# Nanobody substitutions against a HIT family protein

Target, a HIT family protein: MASIFTKIVQGEIPCHKIAENDNYFAFLDINPLTEGHTLVIPKKEVDYMFDLDDELLAGLHVFAKKVARALQKAVPCVRVGSCVMGLEVPHAHLHLIPFQMMSDMSFTNPKLNLTQDQLAEIAAKVRNHLDQ

Starting nanobody, numbered sequentially along the chain: QVQLVESGGGLVQAGGSLRLSCTASGRTISDFAVAWFRQAPGKERDRVSAITTSRGRTWYHDSVKGRFTISRDNAKNTVYLQMNSLKPEDTAVYYCAARFAYSGGFDGRYLYWGQGTQVTVSS

The predicted pose of the binder on its target:
């Protein structure tokens, strides 16, 4: 059965897309820790990040760098943090989390309750900075 | 959209068992984190149990832990709540609710709700 992230890539489930190429896809998390919290995924469905072949894994991070640079410009933050978790969805995904304080990076924090319009506005701001 | 329909409620004596069913239509139930809530007359709606999306991690409120079991059958597009050792204090309308979850546990706003099914536990 296809993961929910594969369904997002295929357009079956709507999302707030940031960036896409032949192999990778980036979109906003709908339960974000911070404004601009983004998921970057390979289109190939592999459960665990570290089961990706080396080329796909390396390319994912290069793609994520472009997204992170746009995030830095688009939302207030000191840094864009990154991590791999993978406890919920069995589809490799890299978290990119704009943060100002170390405590912002805790997955035990309450998630932001942003509207679809707010998420769309944030996604549009991030996309505007991808033109590097 | 997803529509959720609960069934399996009824009248049961204390110490008895019931199994509630929550059947989804319109979308695949495993795309969602699903929770059972209950509301007794004059009380707030409380989350009783939850199951996450693809991996099926579960959560239980302390008042039901060890007595209730949440499970999912993807082939039937259904989430179950097996309720054992029922007590009169378990009497409530039970609601099934769903939300999309990419990461982060059981918290979040549940957007899709069933109509509820009455559970009455007589002493």
């Amino acid at each position: 059965m296809a993961s929910i992230f594969t369904k997002i890539v295929q357009g079956e489930i709507p999302c707030h897309k940031i960036a896409e190429n032949d192999n990778y896809f980036a979109f906003l998390d709908i339960n974000p820790l911070t404004e601009g919290h983004t998921l970057v995924i390979p289109k190939k469905e592999v459960d665990y990040m570290f089961d990706l072949d080396d080329e796909l894994l390396a390319g994912l991070h290069v793609f994520a760098k472009k997204v992170a640079r746009a995030l830095q410009k688009a939302v207030p933050c000191v840094r864009v943090g990154s991590c791999v978790m993978g406890l919920e969805v069995p589809h490799a995904h890299l978290h990119l989390i704009p943060f100002q304080m170390m405590s912002d990076m805790s997955f035990t924090n309450p998630k932001l309750n942003l509207t679809q319009d707010q998420l769309a506005e944030i996604a549009a701001k991030v996309r505007n900075h991808l033109d590097q | 959209q997803v529509q959720l329909v609960e069934s399996g409620g009824g009248l049961v004596q204390a110490g008895g068992s019931l199994r509630l069913s929550c059947t989804a239509s319109g979308r695949t139930i495993s795309d969602f984190a699903v929770a059972w809530f209950r509301q007794a007359p004059g009380k707030e709606r409380d989350r009783v149990s939850a199951i996450t999306t693809s991996r099926g991690r579960t959560w239980y409120h302390d008042s039901v832990k060890g007595r209730f079991t949440i499970s999912r059958d993807n082939a039937k597009n259904t989430v179950y709540l097996q309720m054992n050792s029922l007590k009169p204090e378990d009497t409530a309308v039970y609601y099934c609710a769903a939300r999309f979850a990419y990461s982060g546990g059981f918290d979040g706003r549940y957007l899709y709700w069933g109509q509820g099914t009455q559970v009455t536990v007589s002493s």

All structures and binding effects here are computed predictions, not measurements.

## Round 1: S54N and Y102R

The binder's S54 (CDR2) rests on target P90, while Y102 (CDR3) sits among target I4, F5, I8, F27, D29, I30 and L39. The variant is predicted to bind far worse and is dropped. It has no reliable pose. Burying a charge in that mostly hydrophobic pocket is a plausible cause, though neither substitution is tested alone.

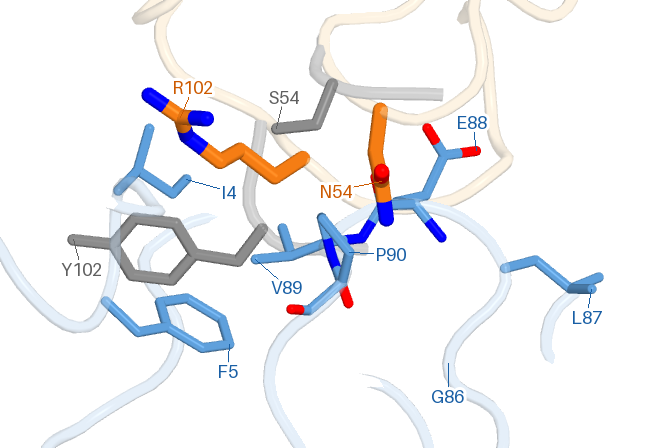
S54N and Y102R overlaid on the parent's pose near target I4, F5 and P90, with old side chains gray, new ones orange and target residues blue. The close-ups each come from a single predicted structure, whose polar contacts are dashed; the text counts only contacts that most of the models share.

## Round 2: S54Q

Only the binder's S54, beside target P90, changes. This appears to boost predicted binding, and the variant becomes the parent. Glutamine keeps P90, meets target S3 and I4, and hydrogen-bonds to the backbone of A2 and I4. Its extra reach probably explains the gain.

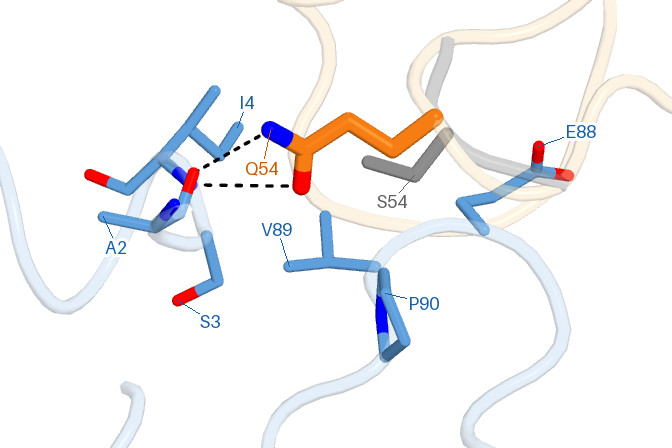
S54Q with target A2, S3, I4 and P90.

## Round 3: A101L and S103P

In CDR3, A101 grazes target I4, N31 and V89, and S103 hydrogen-bonds to target D29. Predicted affinity is essentially unaltered, so the parent stays. Leucine leans on target I4, and proline on F5, L39, H93 and H95. The added packing may just offset the lost hydrogen bond.

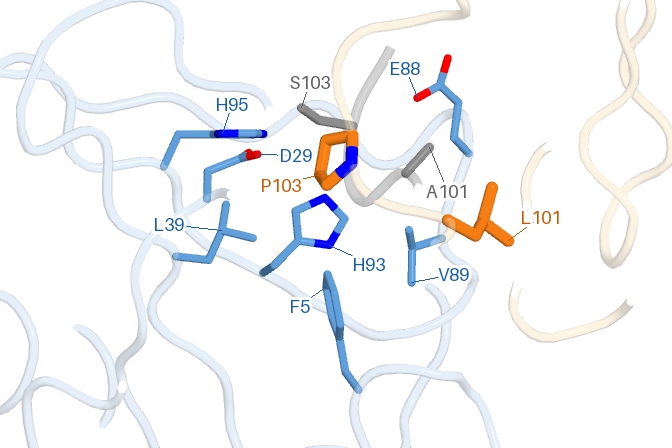
A101L and S103P with target F5, D29, L39, H93 and H95.

## Round 4: S103P

The binder's S103, partner of target D29, now changes alone. The modelled binder is far less sticky, and the variant is discarded. Proline meets target F5, H93 and H95 but misses L39, and the binder loses its R99 bond to target N31 and its Y102 contact with I4. Proline's fit seems to depend on its surroundings, with A101L apparently compensating in round 3.

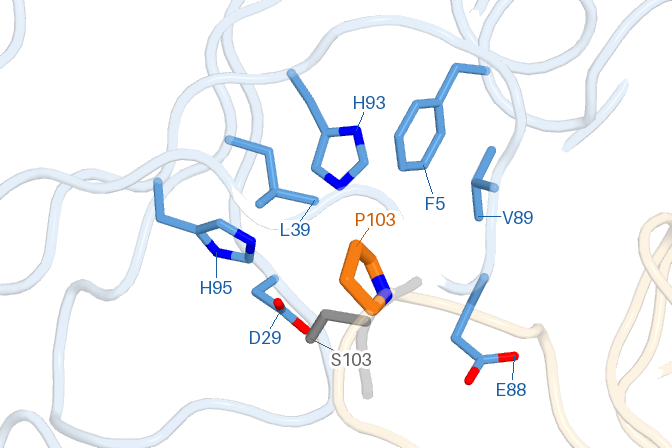
S103P with target F5, D29, H93 and H95.

## Round 5: S30R and R57H

S30 (CDR1) brushes target M1, while R57 (CDR2) contacts target L87 and forms a salt bridge with E88. Predicted binding is judged worse, and the parent stands. R30 lies against target M1, and H57 keeps L87, adding a backbone hydrogen bond. Losing the salt bridge is the likeliest cost, though the two effects are not separated.

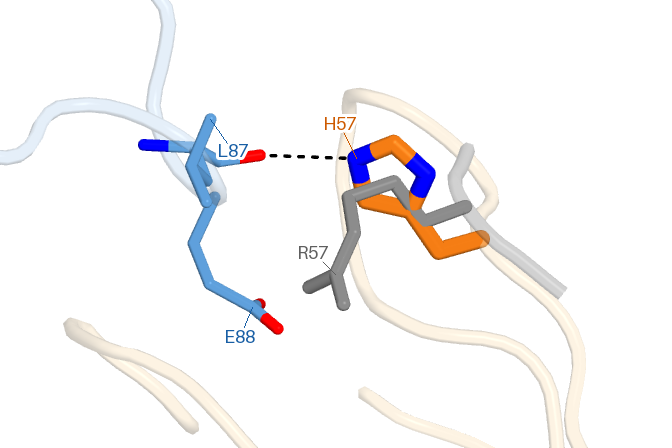
R57H with target L87 and E88.

## Round 6: T52N and S103P

T52 (CDR2) touches and hydrogen-bonds to target E88, and S103 bonds to target D29. The pair appears to strengthen computed binding, and both are carried forward. N52 hardly reaches E88, but proline nestles against target F5, L39, V89 and H95 and makes a backbone hydrogen bond to N31. The binder's G104 backbone also picks up target E88. Comparison with round 4 suggests that T52N helps indirectly, perhaps by letting CDR3 settle around the proline.

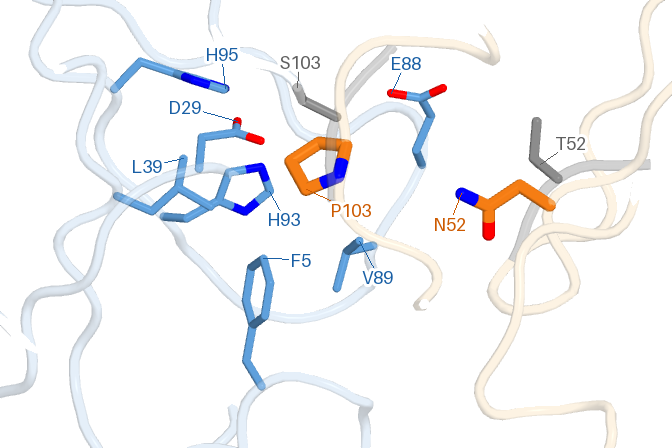
T52N and S103P with target F5, L39, E88, V89 and H95.

## Round 7: N52L and R109K

The binder's N52 skims target E88. R109 (CDR3) hydrogen-bonds to target N113 and the L114 backbone, and lies along L114 and T115. Expected affinity is about the same, and neither substitution is kept. Leucine presses on target E88, while lysine makes only glancing contact with N31 and N113. Either the changes cancel or these side chains matter little.

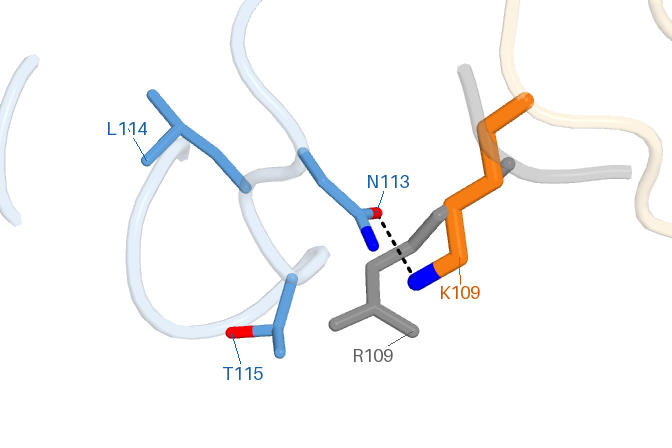
R109K with target N113, L114 and T115.

## Round 8: Y102F and L111D

The binder's Y102 contacts target I8, F27, D29, I30 and L39, while its L111 just brushes target Q116. The model makes this variant stickier, and it becomes the parent. Phenylalanine keeps those pocket contacts and adds target I4, and D111 has no lasting partner. Removing a hydroxyl may suit the greasy pocket, or replacing a peripheral leucine may help. This round cannot tell which.

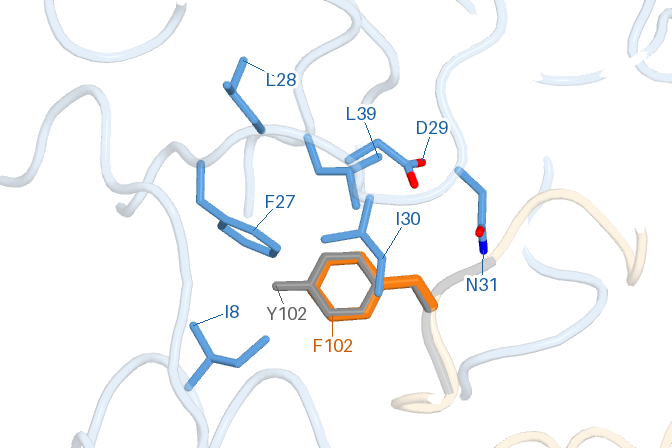
Y102F with target I8, F27, D29, I30 and L39.

## Round 9: F102H

The binder's F102 fills the pocket of target I4, I8, F27, D29, I30 and L39. Predicted binding is judged far worse, so phenylalanine stays. Histidine gives up all those contacts to touch and hydrogen-bond to target N31. A smaller, more polar ring seems unable to hold this pocket.

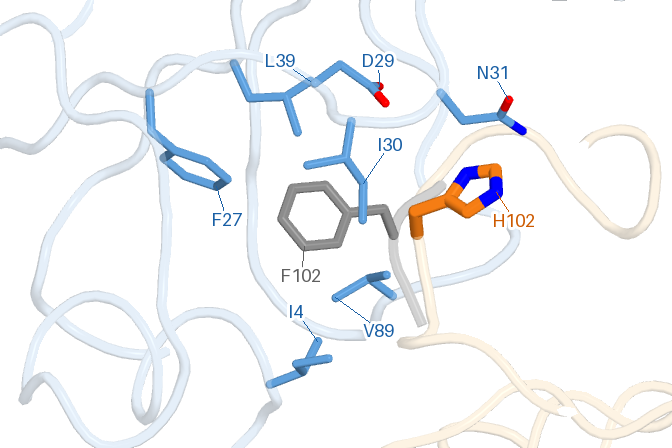
F102H with target I4, F27, I30, N31 and L39.

## Round 10: F102Y and G105L

In CDR3, F102 occupies the hydrophobic pocket and G105 makes a backbone hydrogen bond to target E88. The pair appears to compromise predicted binding and is dropped. Tyrosine keeps the pocket contacts except target I4, while leucine trades the E88 bond for contact with target T108. The binder's R55 and G104 also lose backbone bonds, to target E88 and K111 respectively. The loop may need glycine's flexibility, though tyrosine could share the blame.

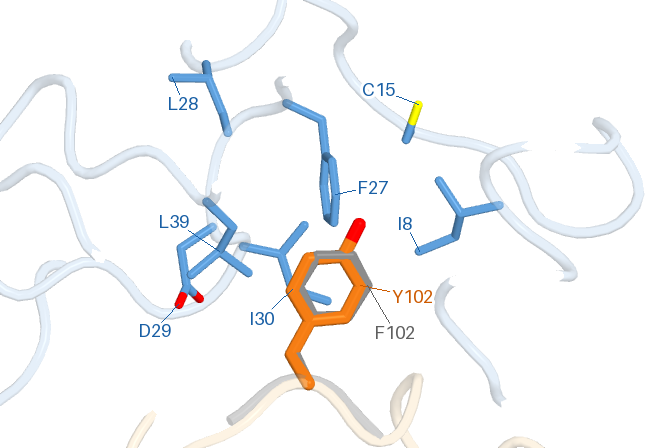
F102Y with target I8, F27, D29, I30 and L39.

## Round 11: Q54S

The binder's Q54 contacts target I4 and V89 and hydrogen-bonds to the I4 backbone. Modelled affinity falls, and glutamine is retained. Serine only grazes target E88 and P90, and the binder's R55 loses its backbone bond to E88. As in round 2, reaching target I4 seems to be what counts.

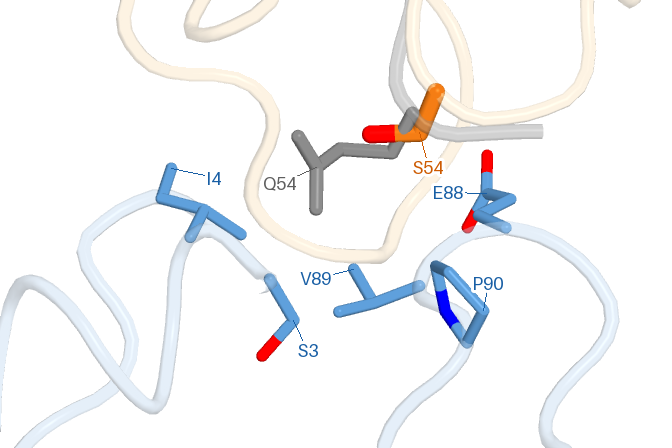
Q54S with target I4, E88, V89 and P90.

## Round 12: G108Y

G108 (CDR3) has only a faint contact with target N113. Tyrosine makes the binder stickier in the prediction and joins the parent. Its ring lies against target N31 and K111, while the binder's R99 gains target I30 and D107 gains P110. It probably fills unused space and steadies the loop, outweighing the loss of the binder's G104 bond to target E88.

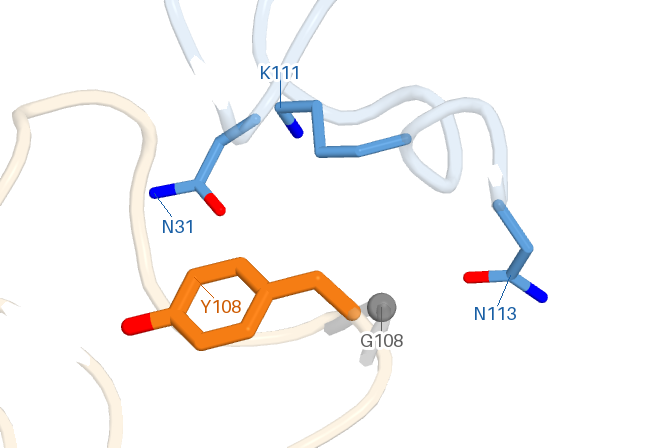
G108Y with target N31, K111 and N113.

## Round 13: R55G

R55 (CDR2) forms a salt bridge with target D47, hydrogen-bonds to the backbone of G86, L87 and E88, and rests on E88 and P90. Predicted binding is judged far worse, and the parent is unchanged. No dependable pose emerges, suggesting that this arginine anchors CDR2, although glycine may also loosen the loop.

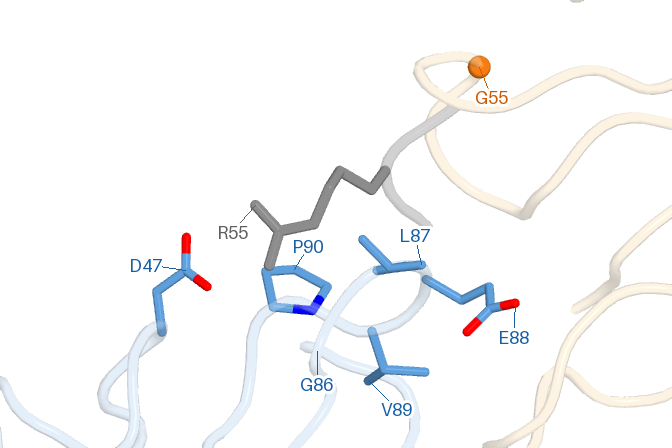
R55G overlaid on the parent's pose, with target D47, G86, L87, E88 and P90.

## Round 14: F102Y and P103S

The binder's F102 sits in the pocket, and P103 touches target F5, L39 and H95, with a backbone bond to N31. The pair appears to compromise computed binding severely and is discarded. Tyrosine remains in the pocket. Serine keeps the N31 bond and regains target D29, but neither residue now contacts L39 or H95. Losing proline's packing and rigidity is a plausible cause.

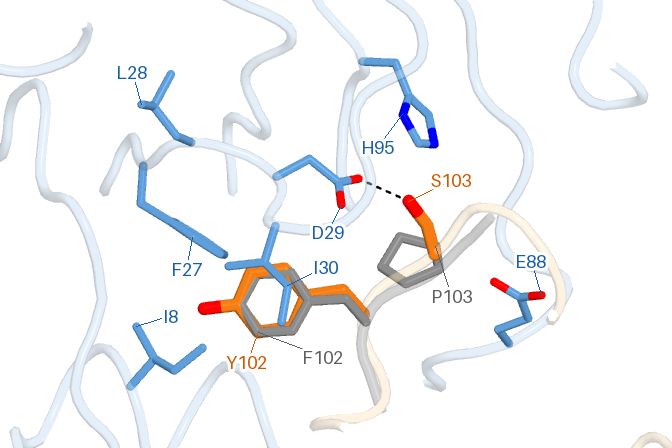
F102Y and P103S with target I8, F27, D29, I30 and H95.

## Round 15: F102Y

The binder's F102, among target I4, I8, F27, D29, I30 and L39, changes alone. Predicted affinity is essentially unaltered, and the parent stays. Tyrosine makes the same contacts, so the hydroxyl seems tolerated. This points to G105L in round 10 and P103S in round 14 as the main liabilities. It also hints that L111D contributed in round 8, though the contacts don't explain how.

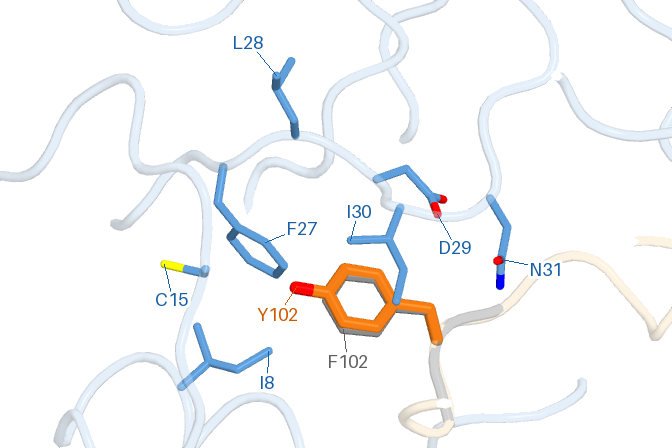
F102Y with target I8, F27, D29 and I30.

## What this target wants

The best design comes from round 12 and carries T52N, S54Q, Y102F, S103P, G108Y and L111D. It is predicted to bind far better than the start, with a confidently modelled interface.

Final sequence: QVQLVESGGGLVQAGGSLRLSCTASGRTISDFAVAWFRQAPGKERDRVSAINTQRGRTWYHDSVKGRFTISRDNAKNTVYLQMNSLKPEDTAVYYCAARFAFPGGFDYRYDYWGQGTQVTVSS

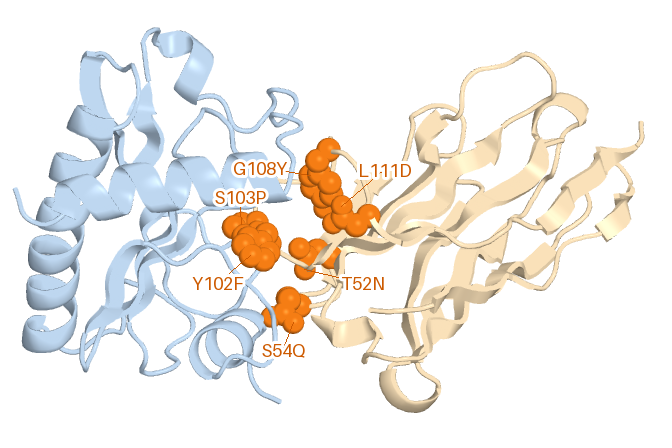
The final complex, with the target pale blue, the binder pale orange and side chains that differ from the start as orange spheres.

In CDR3, the predictions favor phenylalanine or tyrosine at 102, filling the target pocket around I8, F27, I30 and L39. They favor proline at 103, against target F5, L39 and H95, once N52 is in place. Glycine at 105 preserves a backbone bond to target E88, and tyrosine at 108 covers target N31 and K111.

In CDR2, they favor glutamine at 54 to reach target I4, and arginine at 55 to engage target D47 and the G86–E88 backbone. Arginine at 57, paired with target E88, is probably worth keeping too.

They disfavor histidine and probably arginine at 102, a bulky residue at 105, and shortening 54 or 55. Position 103 should be judged in context, since the same proline is predicted to hurt alone and help alongside T52N.